Engineer: The target is a Rap1a immunity protein domain-containing protein from Photobacterium: MKNWILAIALFFTCHTHAQEVAWTGMKTDRLIVISEQGDKGFQFAMLYILGIADGLEGQRAISRVGPCRVEGTTTNHEIASKILNSVKALDKPKEPAGKVVINAYLSSYCPDSMTQ

The starting nanobody, numbered sequentially along its chain, is: QVQLQESGGGLVQAGGSLRLSCAASGGFFIPVAMGWFRQAPGKEREFVAASNWGDGSTYYADSVRGRFTISRDNAKNTVYLEMNSLKPEDTAVYYCAAIFVKNIDVEKEKGYRFWGQGTQVTVSS

Co-folded model of the target and the binder:
């Protein structure tokens, strides 16, 4: 009788816990709605997306792992549009927008970050 | 770390149906595609079906086309494989797997970085 209690306790104590992210800002569906509110709405969404992209690239520079994107021919508008399309394709409307934008950027530009 | 857990396998008579589930849990990363592979005893693991968010398409091996349907529930991070008109040749361990990088060939196992432990499907004649 007591042996199953030990097995159950081992199952309950084997969980590993990552530190939770304290997300700020909006959910993904709101970012998408904003992006569709004319030129002004798209510019707000673009700044949100590019701010996150810059943060990710800045962290790579701090970590000395090289950039995901090199300077080149793509405009900020083209980058934001590509990331926004990936955000829509991931289809996570109730997830924090920051989390989904990070995933969209990494999956699009930083394949080495996704294989670890 | 993302973890994939298959369920829904079992024993079924030829002509019968099963529904497999694969739930993705844990980890920070969101899959861009998920797929099913299977391995019969003494054979190499082979592609069965995949759902690719990147291009919005579903993919099927020729041997299962028209009989199997892949679908997903993004709120639950889950993909399903509905298997109809099952044959003894469908007997295998079925593995769920996930891709996290865009523009990867979903029909090849090389791009799938995370794999479930597998669930047995046995189709009796």
């Amino acid at each position: 009788m007591k042996n199953w209690i030990l097995a159950i306790a081992l199952f309950f104590t084997c969980h590993t816990h990552a530190q939770e992210v304290a997300w700020t800002g909006m959910k993904t569906d709101r970012l998408i709605v904003i992006s569709e509110q004319g030129d002004k709405g798209f510019q707000f969404a673009m700044l949100y997306i590019l701010g996150i992209a810059d943060g990710l690239e800045g962290q790579r520079a701090i970590s000395r792992v090289g950039p995901c994107r090199v300077e080149g021919t793509t405009t900020n508008h083209e980058i934001a549009s590509k990331i926004l399309n990936s955000v829509k394709a991931l289809d996570k409307p109730k997830e924090p927008a920051g989390k989904v934008v990070i995933n969209a950027y990494l999956s699009s530009y930083c394949p080495d970050s996704m294989t670890q | 770390q993302v973890q994939l857990q298959e369920s829904g396998g079992g024993l079924v008579q030829a002509g019968g149906s099963l529904r497999l589930s694969c739930a993705a849990s844990g980890g920070f990363f969101i899959p861009v595609a998920m797929g099913w592979f299977r391995q019969a005893p003494g054979k190499e693991r082979e592609f069965v079906a995949a759902s690719n968010w990147g291009d919005g398409s579903t993919y099927y091996a020729d041997s299962v086309r028209g009989r199997f349907t892949i679908s997903r529930d993004n709120a639950k991070n889950t993909v399903y494989l509905e298997m109809n008109s099952l044959k003894p040749e469908d007997t295998a361990v079925y593995y769920c797997a996930a891709i996290f990088v865009k523009n990867i060939d979903v029909e090849k196992e090389k791009g799938y970085r995370f794999w479930g432990q597998g669930t047995q499907v046995t189709v009796s004649s």

Analyst: Every structure and effect on binding described here comes from computational prediction, not laboratory measurement.

Engineer: Does p.Val101Asn in the binder's CDR3 weaken the predicted interaction?

Analyst: Yes, it does. Valine packs against target Pro111 and Met114, whereas the asparagine candidate has no reliable pose. A polar amide probably suits that nonpolar patch poorly.

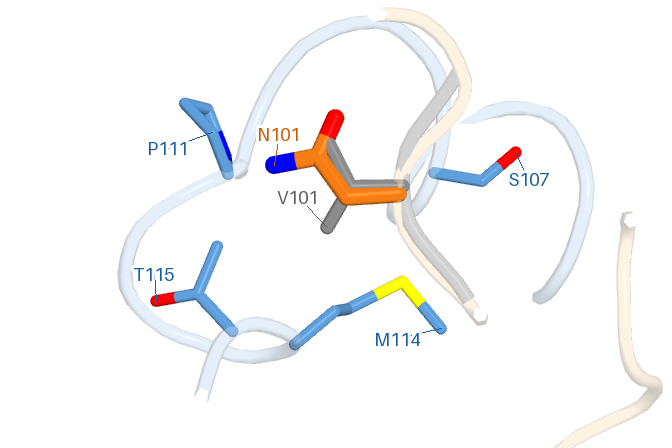
Binder p.Val101Asn near target Pro111 and Met114, with the old side chain gray, the new orange and target residues blue. Each close-up shows one of several predicted models, with close polar atoms joined by dashes; some don't hold up in repeat predictions, and the text doesn't count them.

Engineer: Does neighboring p.Phe100Gln gain or lose affinity against our template, the best design so far?

Analyst: It loses a great deal of predicted affinity. Phenylalanine rests on target Met114, and with glutamine the binder cannot be placed confidently. Aromatic rings pair well with methionine, which glutamine probably cannot imitate.

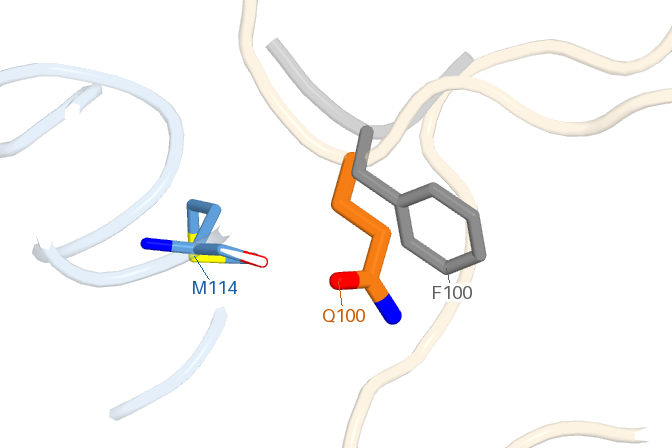
Binder p.Phe100Gln beside target Met114.

Engineer: How does binding shift, if at all, with p.Phe100Trp?

Analyst: Predicted binding shifts downward. The pose is uncertain, so I cannot say whether contact with target Met114 survives. Aromatic character alone seems insufficient, and the larger ring may fit poorly.

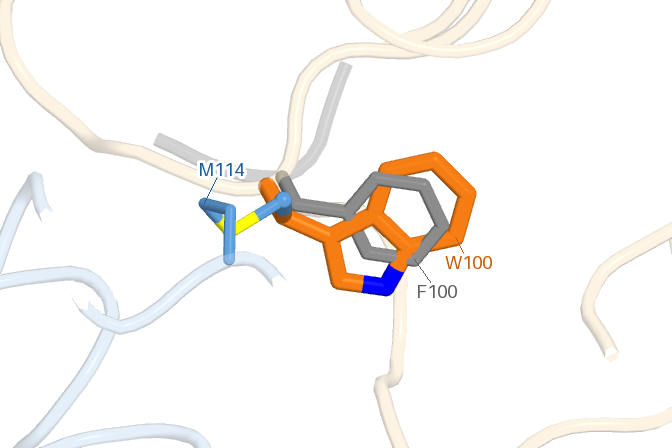
Binder p.Phe100Trp beside target Met114.

Engineer: Where does p.Phe28Thr in CDR1 land relative to the template?

Analyst: Below it, in the predictions. Phenylalanine lies against target Trp23, Lys99 and Ile102. Threonine gives no dependable pose and is probably too short to span that surface.

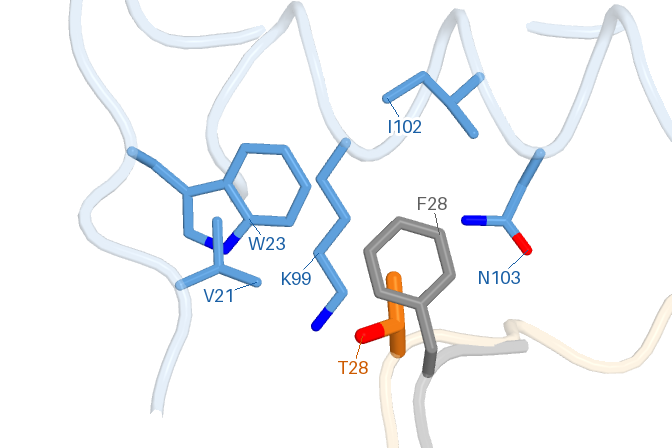
Binder p.Phe28Thr near target Trp23, Lys99 and Ile102.

Engineer: True or false: p.Phe100Val is predicted to bind less tightly than the template.

Analyst: True, by a wide margin, and its placement is unresolved. Valine is hydrophobic but may lack the ring's reach toward target Met114. The starting design remains the template.

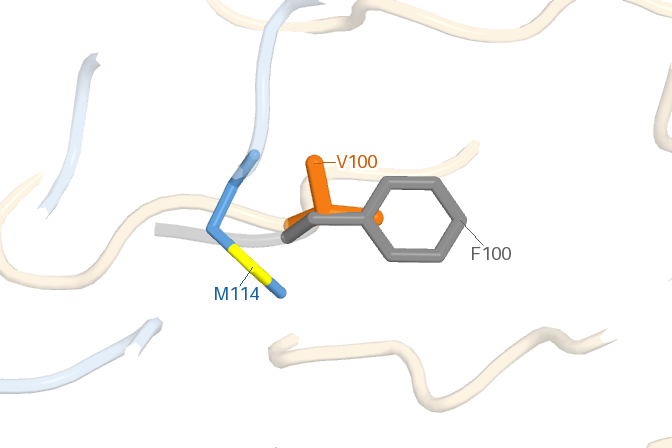
Binder p.Phe100Val laid onto the earlier design's pose, beside target Met114.

Engineer: Does combining p.Ile30Tyr with p.Lys102Ala weaken the interaction?

Analyst: No, the predicted interaction tightens, and this candidate becomes the template. In CDR1, tyrosine keeps isoleucine's packing against target Leu90, Lys92, Val100 and Asn103, and its backbone hydrogen bond to Asn103. It also reaches target Lys99 and hydrogen-bonds to Glu95.

In CDR3, alanine gives up lysine's hydrogen bond to target Ser86 and its packing against Ser107 and Ser108, but keeps the backbone pairing with Ser107. Binder Phe29 gains contact with target Leu106, while binder Phe28 loses its backbone bond to target Asn103. Tyrosine's ring and hydroxyl may help, but neither mutation can take sole credit.

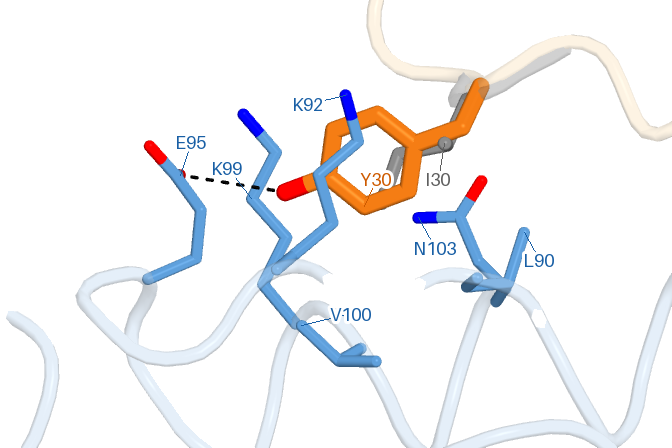
Binder p.Ile30Tyr among target Leu90, Lys92, Glu95, Lys99, Val100 and Asn103.

Engineer: Does p.Val32Leu with p.Arg113Thr gain or lose affinity?

Analyst: It loses predicted affinity. In CDR1, leucine presses against target Leu90 and Ser107, which valine only grazes. In CDR3, threonine likewise sits more snugly against target Thr115 than arginine does. However, binder Trp53 loses its packing against target Leu90. These contacts do not reveal which mutation is responsible.

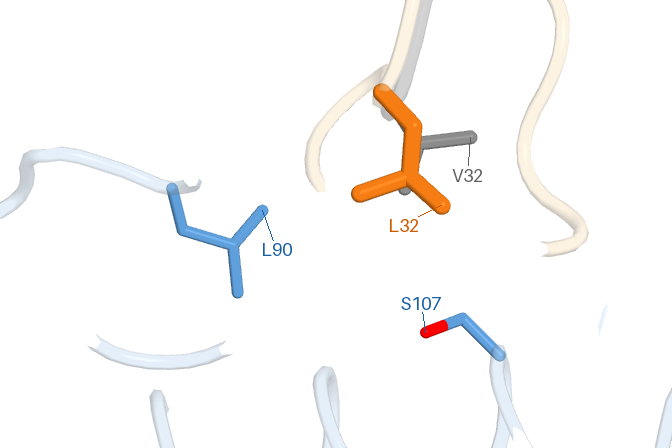
Binder p.Val32Leu near target Leu90 and Ser107.

Engineer: Can you tell me how binding shifts with p.Pro31Ile?

Analyst: Sharply downward, as modelled. Proline only brushes target Leu90, yet isoleucine leaves no trustworthy pose. Proline restricts the backbone, so it may hold CDR1 in a useful shape.

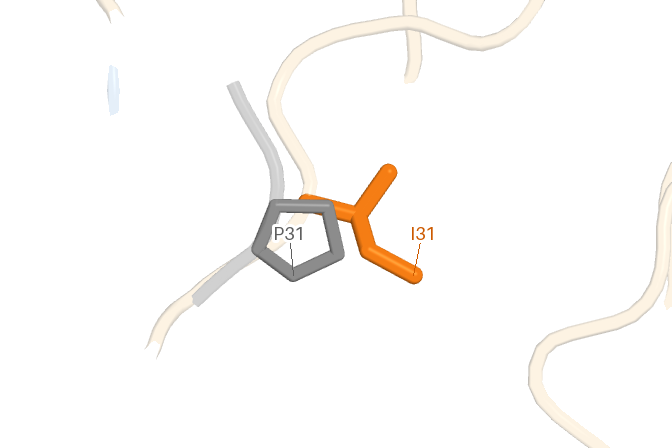
Binder p.Pro31Ile, with no target residue close enough to draw.

Engineer: Where does p.Tyr30Ile with p.Gly54Ile land?

Analyst: About on par in predicted binding, so the template stays. Binder Ile30 keeps the contacts with target Lys92 and Asn103 but loses those with Leu90, Glu95, Lys99 and Val100. In CDR2, glycine merely skims target Ala89, whereas isoleucine packs against Ser86 and Leu90.

Binder Phe28 regains its backbone bond to target Asn103, and binder Arg72 bonds to the backbone of target Ala89. Binder Phe29 and Trp53 lose their packing against target Leu106 and Leu90, respectively. A gain at one mutated position may offset a loss at the other.

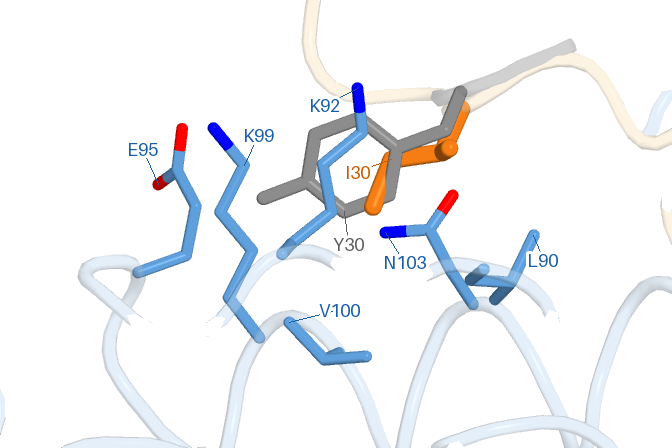
Binder p.Tyr30Ile among target Leu90, Lys92, Glu95, Lys99, Val100 and Asn103.

Engineer: True or false: p.Tyr30Arg with p.Ala102Val is expected to bind less tightly.

Analyst: True, far less tightly. Without a credible pose, the fate of tyrosine's contacts and alanine's backbone pairing is unknown. Arginine might be repelled by target Lys92 and Lys99, or branched valine might disturb the pairing with target Ser107.

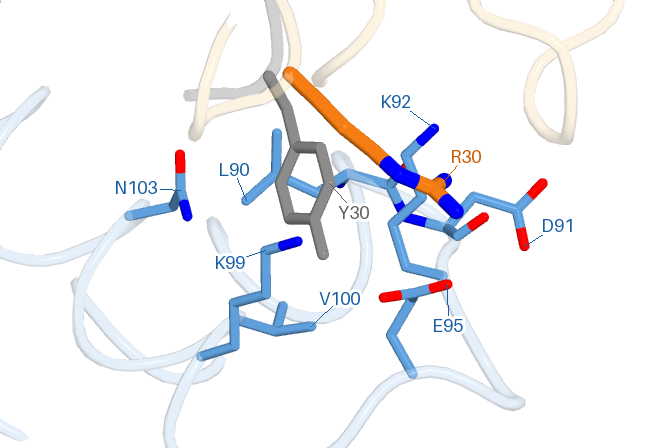
Binder p.Tyr30Arg laid onto the earlier design's pose, near target Lys92, Glu95 and Lys99.

Engineer: Does p.Gly54Leu weaken the interaction?

Analyst: No, the modelled interaction tightens, and the mutation joins the template. Where glycine hardly reaches target Ala89, leucine settles against Ser86 and Leu90. Binder Trp53 loses its packing against target Leu90, so leucine plausibly takes over covering that hydrophobic side chain.

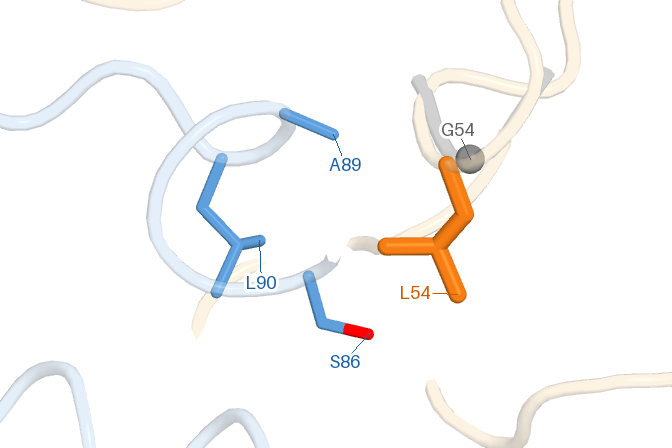
Binder p.Gly54Leu near target Ser86, Ala89 and Leu90.

Engineer: On this template, does p.Phe28Thr gain or lose affinity?

Analyst: It loses predicted affinity heavily. Packing against target Trp23, Lys99 and Ile102 dwindles to a glancing touch on Lys99. Binder Tyr30 trades packing against target Leu90 for Glu95, binder Phe29 meets target Asn103, and binder Phe100 gains a backbone bond to target Ser107. Those adjustments apparently cannot replace the ring.

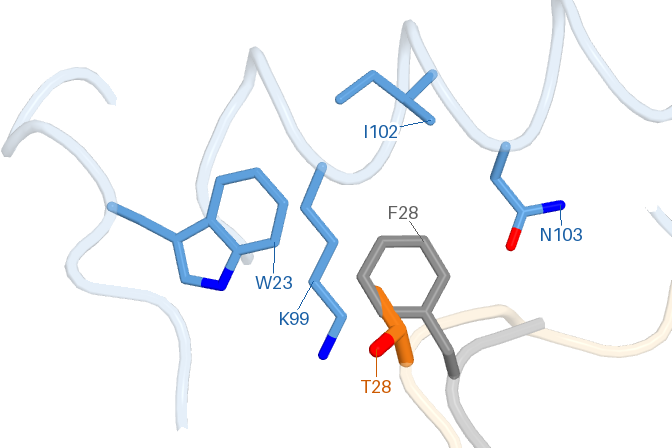
Binder p.Phe28Thr near target Trp23, Lys99, Ile102 and Asn103.

Engineer: How does binding shift with p.Val101Tyr?

Analyst: Computed binding shifts downward. Tyrosine retains valine's packing against target Pro111 and Met114 and adds hydrogen bonds to the backbones of those residues and Thr115. The contacts do not explain the loss, though accommodating a bulky, more polar side chain may carry a cost.

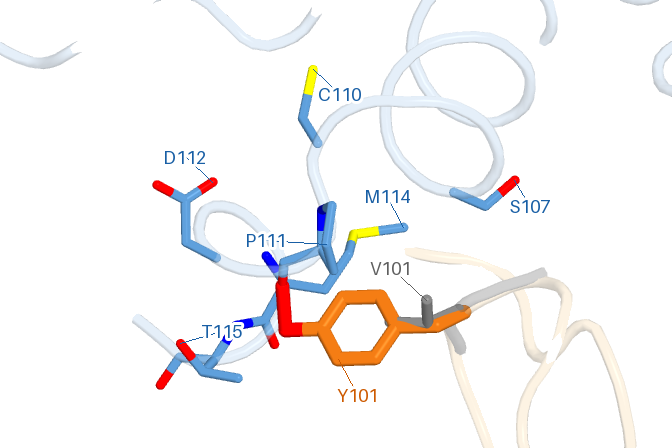
Binder p.Val101Tyr near target Pro111, Met114 and Thr115.

Engineer: Where does p.Phe100Ile land relative to the template?

Analyst: Far below it in predicted binding. Isoleucine still contacts target Met114, while the binder's framework Asn74 loses its backbone bond to target Lys92. A branched chain probably cannot reproduce the flat ring's fit.

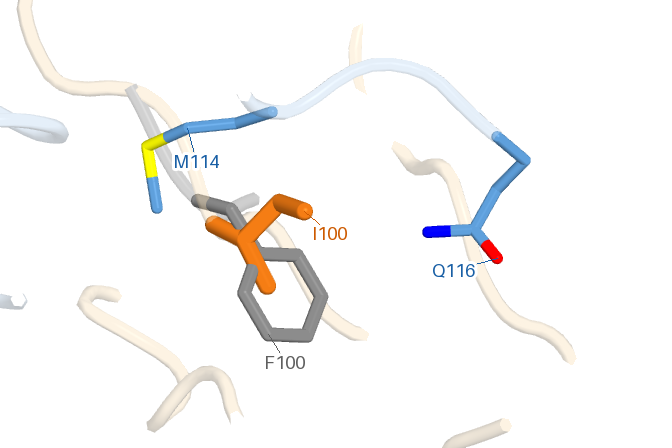
Binder p.Phe100Ile near target Met114 and Gln116.

Engineer: True or false: p.Trp53Leu in CDR2 is predicted to bind less tightly.

Analyst: False; it is predicted to bind more tightly and becomes the template. Both side chains only graze target Ala89. Binder Tyr30 loses packing against target Lys99, as does binder Asn74 against target Asp91, so the contacts leave the gain unexplained. A smaller residue may sit more comfortably beside binder Leu54.

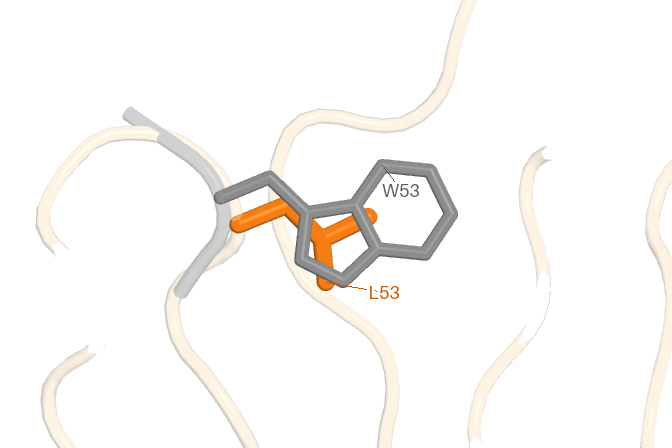
Binder p.Trp53Leu, with no target residue close enough to draw.

Engineer: Does p.Ala102Asn weaken the interaction?

Analyst: No, the predicted interaction is essentially unaffected, and the template keeps alanine. Asparagine preserves the backbone pairing with target Ser107, adds packing against Ser107 and Ser108, and hydrogen-bonds to Ser108. That bond may merely replace one with water.

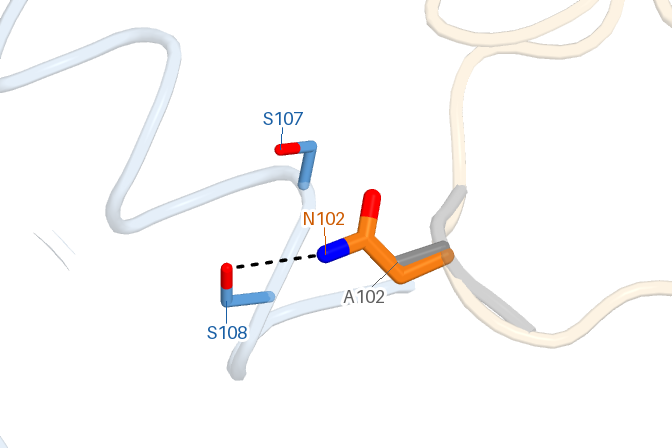
Binder p.Ala102Asn beside target Ser107 and Ser108.

Engineer: Does p.Phe100Ser gain or lose affinity?

Analyst: It loses predicted affinity. Serine still meets target Met114, and binder Tyr30 regains contact with target Lys99, but a small polar side chain probably offers methionine less than the ring does.

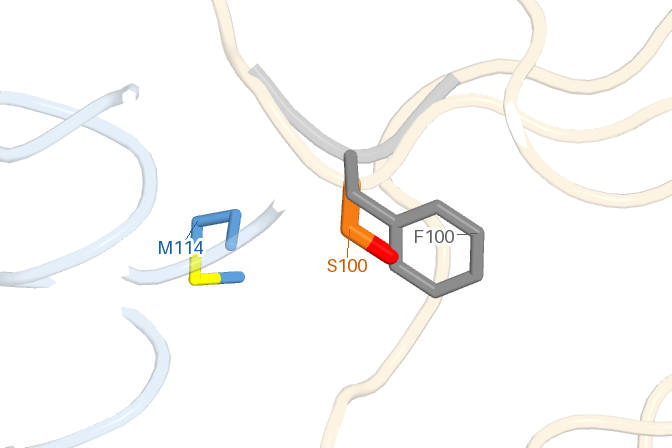
Binder p.Phe100Ser beside target Met114.

Engineer: Which candidate is best overall?

Analyst: The one carrying p.Ile30Tyr, p.Trp53Leu, p.Gly54Leu and p.Lys102Ala. It is predicted to bind far better than the starting design, with a confidently modelled interface. Its sequence is: QVQLQESGGGLVQAGGSLRLSCAASGGFFYPVAMGWFRQAPGKEREFVAASNLLDGSTYYADSVRGRFTISRDNAKNTVYLEMNSLKPEDTAVYYCAAIFVANIDVEKEKGYRFWGQGTQVTVSS

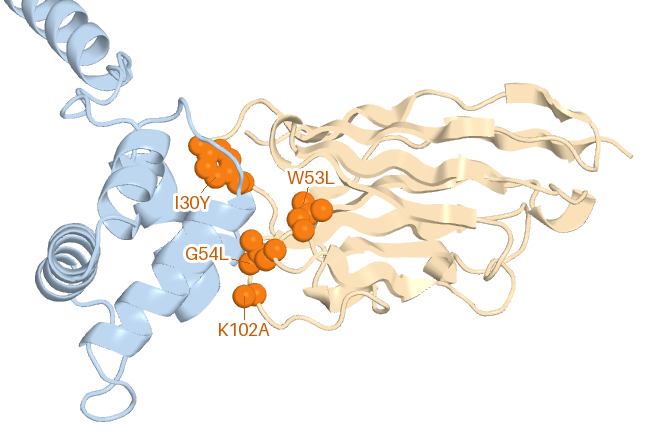
The whole final complex, with the target pale blue, the binder pale orange and side chains that differ from the start as orange spheres.

Engineer: What does this target want from a binder?

Analyst: In CDR1, the predictions favor aromatic packing: binder Phe28 against target Trp23, Lys99 and Ile102, and binder Tyr30 against target Leu90, Lys92, Val100 and Asn103. Both bond through their backbones to target Asn103. Tyrosine's benefit is never isolated, and its bond to target Glu95 is absent from the final model. In CDR2, they favor leucine at 53 and 54, the latter covering target Leu90.

In CDR3, they favor binder Phe100 against target Met114, and compact, nonpolar Val101 against target Pro111 and Met114. Binder position 102 pairs with target Ser107 through its backbone and accepts alanine or asparagine. Binder Phe29, Asn74, Asn77 and Arg113 also make contacts, though no candidate tests them individually.

The predictions argue against replacing binder Phe100 or Pro31, shrinking Phe28, or putting asparagine or tyrosine at 101. They also disfavor Arg30 paired with Val102, and Leu32 paired with Thr113, in the binder. Well-fitted nonpolar surfaces appear to matter more here than extra hydrogen bonds.